A nanobody against a thioesterase-like domain

How does a binder grip a surface where oily side chains lie among charges? On our target, a fluoroacetyl-CoA-specific thioesterase-like domain-containing protein from Bacteroidota, the site mixed phenylalanine and leucine with lysine and arginine, across several strands and a terminal helix. All structures and binding outcomes here were predictions, with no experimental measurement behind them.

The target sequence was: MIVTAHNTAIAMGSGDLSVFATPAMIALMEKAAMELAAQYCEPGQTTVGTRVNVDHKRATAVGIEVEARAELVSQEGRKLTFRVVATDERGEIGSGEHDRFIVDREKFMSKL

The starting nanobody was: QVQLVESGGGLVQAGGSLRLSCAASGFTDPIIIMRWYRQAPGKEREWVAAIITLTGGPYYADSVKGRFTISRDNAKNTVYLQMNSLKPEDTAVYYCNVVTVDLAGDLDDYWGQGTQVTVSA

Here is the predicted structure of the unmutated complex.
Amino acid sequence: MIVTAHNTAIAMGSGDLSVFATPAMIALMEKAAMELAAQYCEPGQTTVGTRVNVDHKRATAVGIEVEARAELVSQEGRKLTFRVVATDERGEIGSGEHDRFIVDREKFMSKL
Amino acid sequence: QVQLVESGGGLVQAGGSLRLSCAASGFTDPIIIMRWYRQAPGKEREWVAAIITLTGGPYYADSVKGRFTISRDNAKNTVYLQMNSLKPEDTAVYYCNVVTVDLAGDLDDYWGQGTQVTVSA
């Protein structure tokens, strides 16, 4: 994706600079993990995120492309643990861990 | 053993404010939903507000939107309900509710004992 005026820290209220926002980086990382986690679901299942533990190590300017990748590093029952990494044109900008749980879609929605 | 302990209820005049707290302890499974409900005398329990950790929130019932704010302190494992511009119709017992997910993917509900909020005219 490209960093725009809409996903900067100032636009999202997470800071006062026009740089790629930490919450936007986390959303991109979660998307990558969610898409990979879908491969572990049976029909009627989905995954829900329960933990994010990441560092945002370097700022990225508006107009620069950013990308996130996920790797499954462990599975314990219905718990999936991912390594997540975000990069820009100059390399890694952030990384860490993300946990997702496989749940029944209808059962989860019934709790809302 | 898990516990949910509400506090912060009381008597307040209309237009006033109260802050409710719900302290969660003893949970080993992740809490994925934190909610407030209320029940007025002679009425059914109604949902007030929720935080859902998977994608965000907060979410509010229309009757409290703009007046109540739900928040979470992860370090204290506590959820709050800031109630502003209180009205007599907000009088109720307020209940904390959480939903957990376990390694089998099962979802479990937990309820607090409730805290009384009384708003006088």
């Amino acid at each position: 994706m490209i960093v725009t005026a809409h996903n900067t820290a100032i636009a999202m209220g997470s800071g006062d600079l026009s740089v790629f926002a930490t919450p936007a980086m986390i959303a991109l990382m979660e998307k990558a993990a969610m898409e990979l986690a879908a491969q572990y679901c049976e029909p009627g299942q989905t995954t829900v995120g329960t933990r994010v533990n990441v560092d945002h190590k370097r700022a990225t300017a508006v107009g620069i492309e950013v990308e996130a990748r996920a790797e499954l590093v462990s599975q314990e029952g219905r718990k999936l643990t991912f390594r997540v990494v975000a990069t820009d044109e100059r390399g890694e900008i952030g990384s860490g861990e993300h946990d997702r749980f496989i749940v029944d879609r209808e059962k989860f929605m019934s709790k809302l | 053993q898990v516990q949910l302990v509400e506090s912060g209820g009381g008597l307040v005049q209309a237009g006033g404010s109260l802050r409710l707290s719900c302290a969660a302890s003893g949970f080993t499974d992740p809490i994925i939903i934190m909610r407030w409900y209320r029940q007025a005398p002679g009425k059914e329990r109604e949902w007030v507000a929720a935080i859902i950790t998977l994608t965000g929130g907060p979410y509010y019932a229309d009757s409290v939107k703009g007046r109540f704010t739900i928040s979470r302190d992860n370090a204290k494992n506590t959820v709050y309900l800031q109630m502003n511009s209180l009205k007599p119709e907000d009088t109720a017992v307020y209940y904390c509710n959480v939903v957990t997910v376990d390694l089998a993917g099962d979802l479990d509900d937990y309820w607090g004992q409730g805290t009384q909020v009384t708003v006088s005219a």

Numbering ran sequentially along each chain, with no antibody scheme. A script chose the edits, always in the binder, and each mutant was built from and compared with the reference, the best design up to that point.

We began with Asp102→Met in CDR3, where the aspartate only grazed target Phe101. Association was predicted to be strongly disfavored relative to the reference, which stayed. The mutant had no reliable placement on the target. So faint a contact explained little, though the aspartate may have supported the loop's shape.

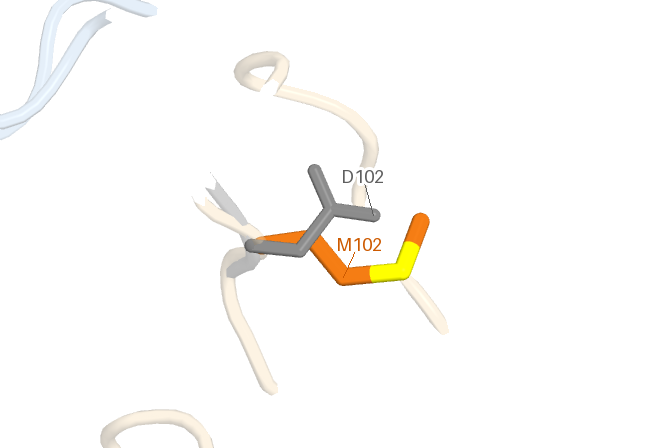
Asp102→Met, with no target residue near enough to draw; close-ups show old side chains in gray, new ones in orange and target residues in blue. These views use one predicted model apiece and draw its polar contacts as dashes; the text goes by what most predictions agree on, which may be fewer bonds.

Arg35→Lys changed a residue at the end of CDR1 that hydrogen-bonded to the backbone of target Lys111. Under this edit, predicted binding was better, and the mutant became the reference. Lysine kept the hydrogen bond and also lay against target Leu112, probably because its slimmer tip fitted where the broad guanidinium could not.

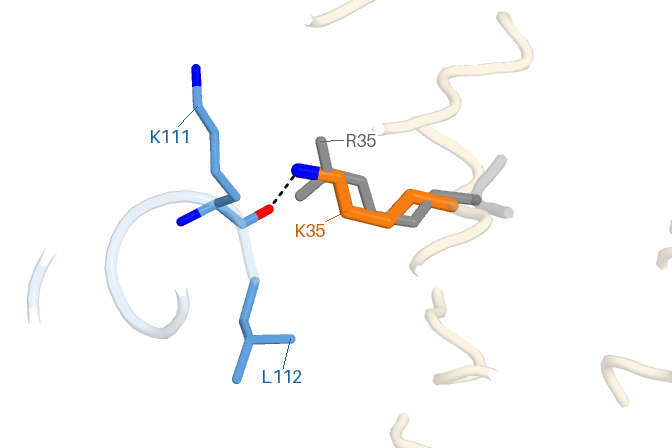
Arg35→Lys beside target Lys111 and Leu112.

Next came Ile32→Val/Ala104→Gly. In CDR1, Ile32 touched target Val48 and Phe108, while in CDR3, Ala104 brushed target Arg78. This mutant was expected to bind more strongly, and both edits were carried forward. Valine kept Phe108 but gave up Val48, and glycine still brushed Arg78. The contacts offered no explanation, and neither edit could be credited alone.

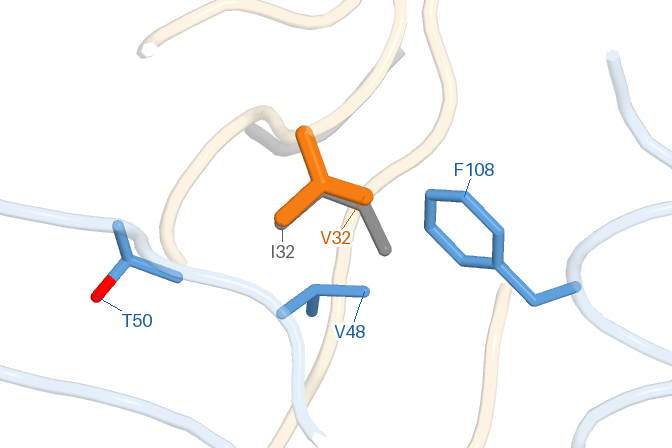
Ile32→Val with target Val48, Thr50 and Phe108.

Pro30→Arg/Lys35→Ile replaced a CDR1 proline resting on target Thr50 and Phe101, along with the lysine that met target Lys111 and Leu112. With these edits, the modelled hold loosened greatly, and both were dropped. No dependable complex emerged. Isoleucine's side chain could not donate the hydrogen bond, and arginine brought charge toward an aromatic surface, so either might have been responsible.

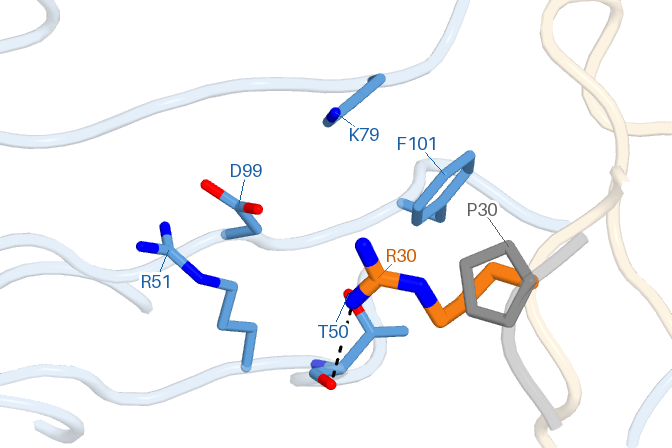
Pro30→Arg near target Thr50, Arg51 and Phe101.

In Leu54→Trp/Val101→Leu, the original CDR2 leucine lay along the target strand from Gly49 to Val52, and the CDR3 valine touched target Phe101. The predicted consequence for complex formation was a large loss, so the reference stood. Tryptophan lost target Thr50, while the new leucine kept Phe101 and added target Val103. The extra bulk may have disturbed the fit, at either position or both.

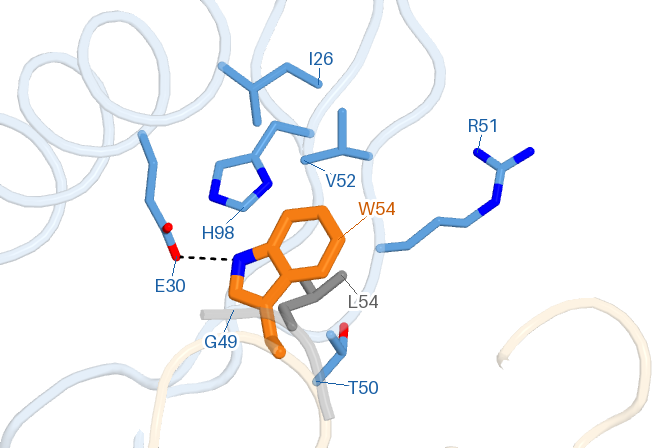
Leu54→Trp by the target strand from Gly49 to Val52.

Lys35→Arg restored the original residue in place of the lysine contacting target Lys111 and Leu112. Computed association was heavily disfavored, and lysine stayed. Arginine kept the backbone hydrogen bond but lost Leu112. This mirrored the earlier exchange and suggested that, between two positive side chains, shape and packing made the difference.

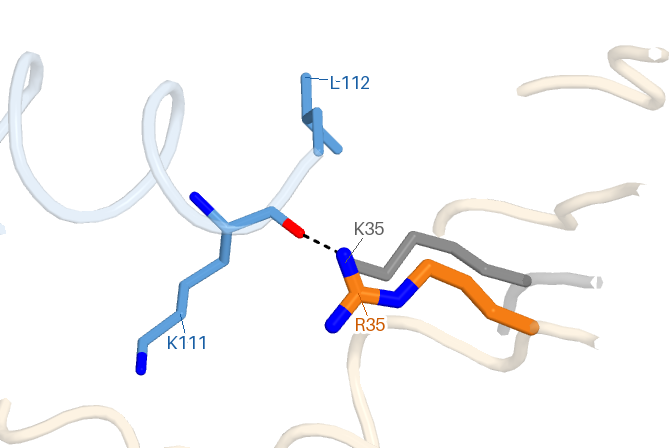
Lys35→Arg next to target Lys111 and Leu112.

Gly105→Pro altered a CDR3 glycine in light contact with target Arg78, Ile102 and Val103. Predicted binding was much worse, and the edit was discarded. The binder's position became uncertain. Glycine permits backbone angles that proline forbids, and the loop may have needed that freedom, or simply the space.

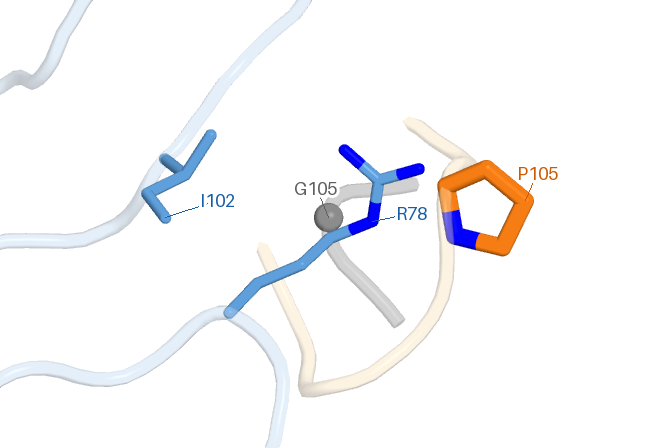
Gly105→Pro with target Arg78 and Ile102.

Gly57→Val involved a CDR2 position with no persistent contact to the target. The mutant was expected to bind more strongly than the reference and took its place. Valine made no lasting contact either, so the interface did not explain the gain. A stiffer CDR2 was one possibility.

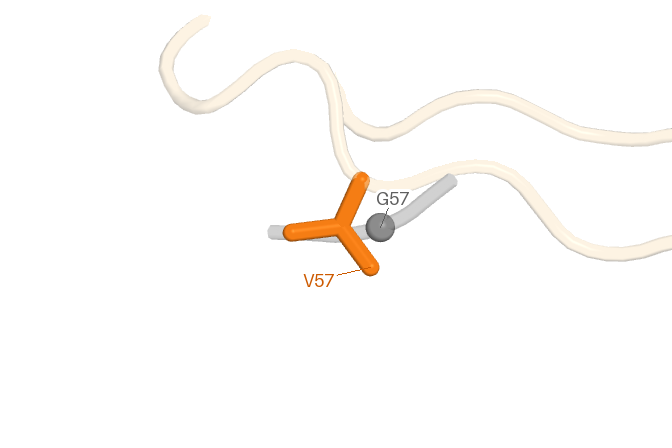
Gly57→Val, with no target residue close enough to appear.

Val101→Gly removed the binder side chain that sat against target Phe101. The predicted grip loosened sharply, and valine was retained. No trustworthy arrangement of the two proteins was found. The edit presumably left a gap over the aromatic ring and made CDR3 floppier.

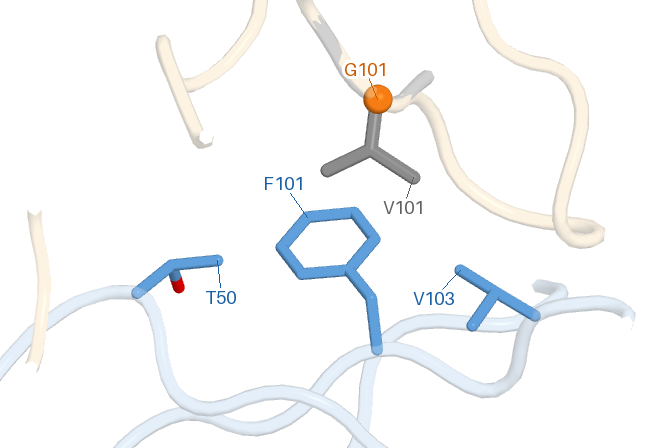
Val101→Gly, laid onto the earlier design's pose, with target Thr50, Phe101 and Val103.

Gly105→Glu/Leu107→Asn changed the glycine skimming target Arg78, Ile102 and Val103, and a CDR3 leucine nestled against target Lys107, Phe108 and Lys111. For complex formation, the prediction was a heavy loss, and neither edit survived. The mutant could not be placed with confidence. Glutamate may have crowded the loop, or polar asparagine may have been a poor partner for the ring and the lysines' hydrocarbon stems.

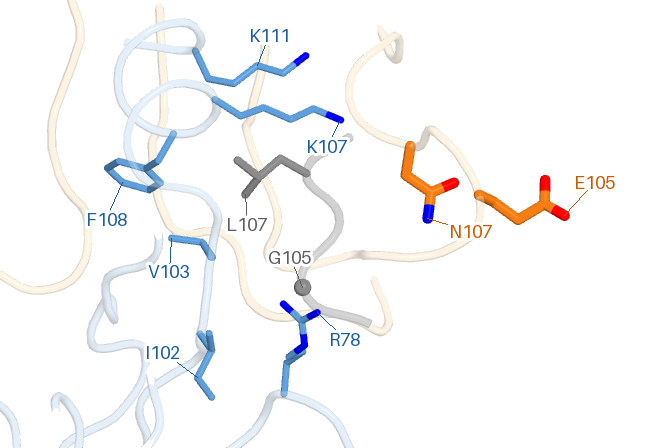
Gly105→Glu/Leu107→Asn, overlaid on the earlier design's pose, near target Arg78, Ile102, Lys107, Phe108 and Lys111.

Gly104→Ser revisited the position that just reached target Arg78. Predicted association was about on par with the reference, which was kept. Serine made the same marginal contact, suggesting room for a small side chain at this edge of the interface.

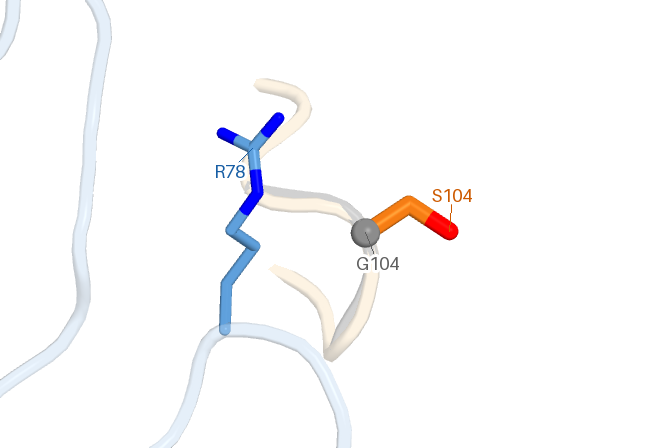
Gly104→Ser beside target Arg78.

With Ile33→Tyr/Asp109→Pro, the residues replaced were a CDR1 isoleucine against target Phe108, Lys111 and Leu112, and a CDR3 aspartate salt-bridged to that lysine. Modelled binding was far worse, and the pair was set aside. Tyrosine kept the isoleucine's partners and added a hydrogen bond to the Phe108 backbone. Proline, however, made no stable contact, and binder Ile52 lost its touch on Phe108. The missing salt bridge or crowding by tyrosine could have outweighed the new bond.

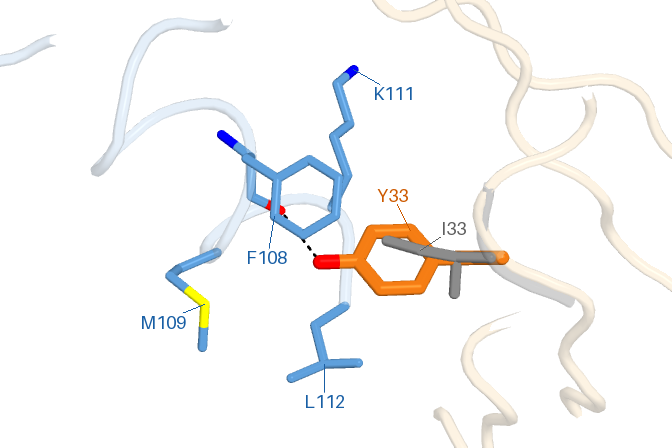
Ile33→Tyr among target Phe108, Met109, Lys111 and Leu112.

Val99→Arg changed a CDR3 valine lying against target Lys111. Much weaker binding was expected of this mutant, so the reference remained. No convincing bound structure was obtained. A long, positive side chain beside the target's lysine plausibly brought both crowding and repulsion.

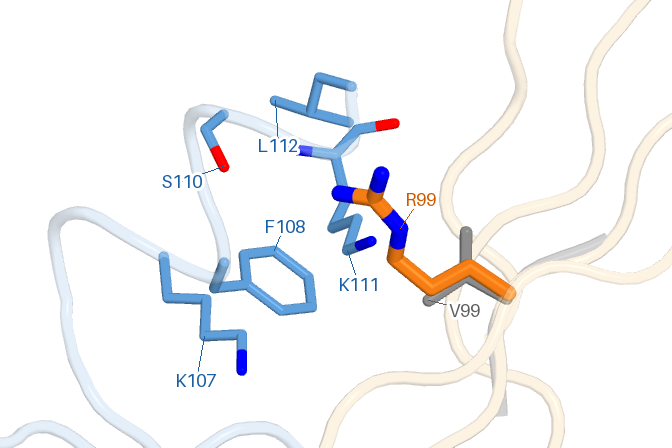
Val99→Arg, superposed on the earlier design's pose, with target Lys107, Phe108, Lys111 and Leu112.

Pro30→Val/Tyr59→Val replaced the proline on target Thr50 and Phe101 and a CDR2 tyrosine on target Leu112. The computed hold loosened, and the edits were not kept. Val30 preserved the proline's contacts, but Val59 no longer met the target consistently, and binder Ile52 again parted from target Phe108. Thinner packing around the helix end was a likely cause, though losing proline's rigidity could have contributed.

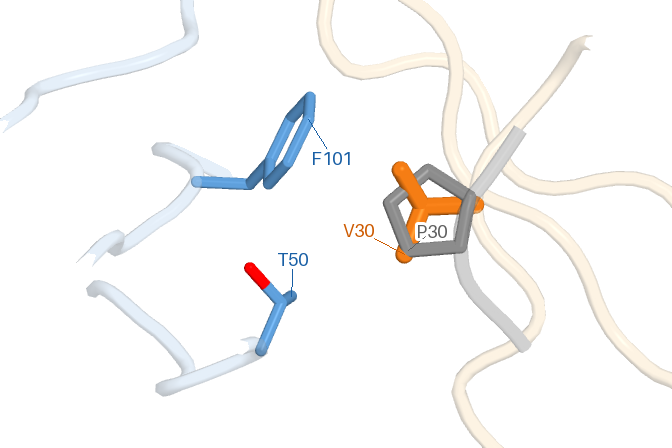
Pro30→Val against target Thr50 and Phe101.

Leu103→Ile concerned a CDR3 leucine that touched target Glu76, Lys79 and Phe101 and made a backbone-to-backbone hydrogen bond with target Arg78. The prediction showed no real difference in complex formation, and leucine stayed. Isoleucine lost Phe101 but retained the rest. Perhaps the backbone bond and the remaining packing mattered more than how the side chain branched.

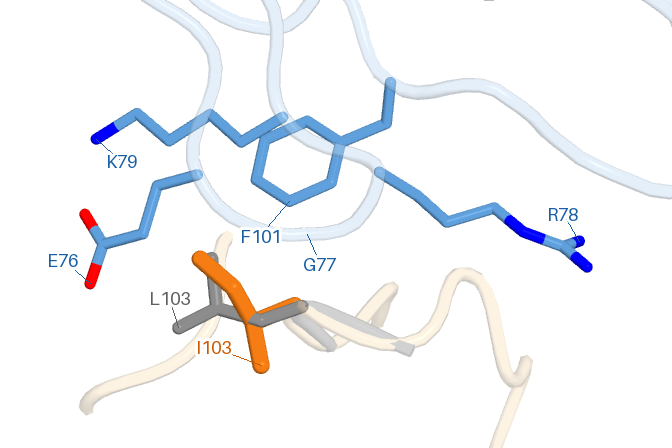
Leu103→Ile with target Glu76, Arg78, Lys79 and Phe101.

Leu54→Phe changed the leucine spanning target Gly49 to Val52. Predicted association was roughly level with the reference, which was unchanged. Phenylalanine kept that stretch and also reached target Glu30 and His98. The ring apparently fitted, but those polar neighbors may have offered it little in return.

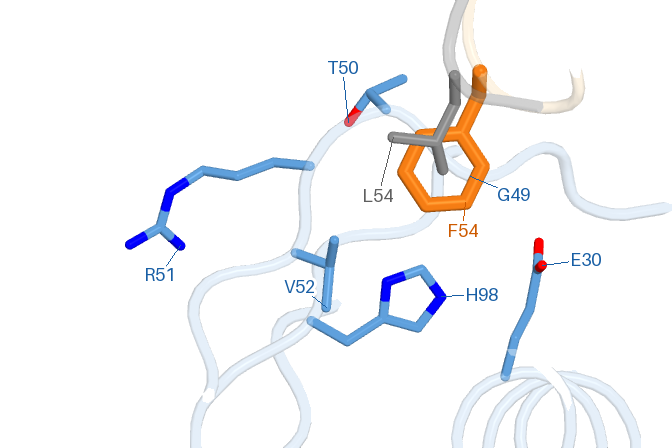
Leu54→Phe near target Glu30, Gly49 to Val52, and His98.

The best design overall carried Ile32→Val/Arg35→Lys/Gly57→Val/Ala104→Gly. It was predicted to bind far better than the starting nanobody, with a confidently modelled interface.

Its sequence was: QVQLVESGGGLVQAGGSLRLSCAASGFTDPIVIMKWYRQAPGKEREWVAAIITLTGVPYYADSVKGRFTISRDNAKNTVYLQMNSLKPEDTAVYYCNVVTVDLGGDLDDYWGQGTQVTVSA

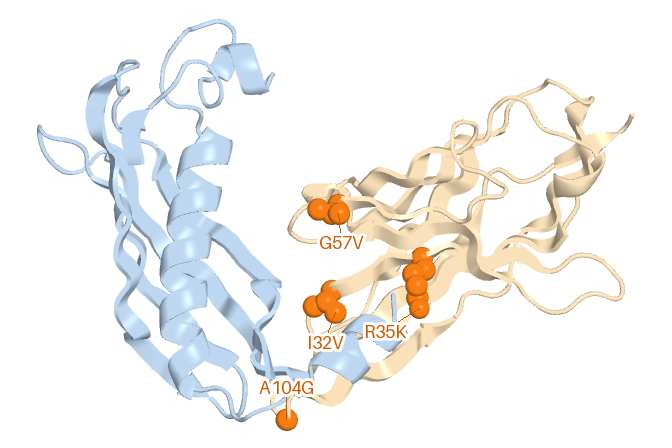
The whole final complex, with the target in pale blue, the binder in pale orange and side chains differing from the start as orange spheres.

So what did this target want? Around target Phe108, Lys111 and Leu112, the predictions favored a hydrophobic cover, supplied by binder Val32, Ile33, Ile52, Tyr59, Val99 and Leu107. They preferred lysine to arginine at binder position 35, where it combined a backbone hydrogen bond with packing on Leu112. Binder Asp109 paired with target Lys111, although its contribution was never tested alone.

Over target Phe101, the favored design placed compact nonpolar residues, binder Pro30 and Val101, with leucine or isoleucine nearby at 103 bonding through its backbone to target Arg78. Leucine or phenylalanine at binder position 54 suited the target strand. Away from the main contacts, the predictions favored keeping binder Val57, Asp102 and Gly105, with glycine or serine at 104. They argued against arginine at binder position 99, stripping the side chain from 101, methionine at 102 and proline at 105. They also showed that an added contact did not always make the predicted binding tighter.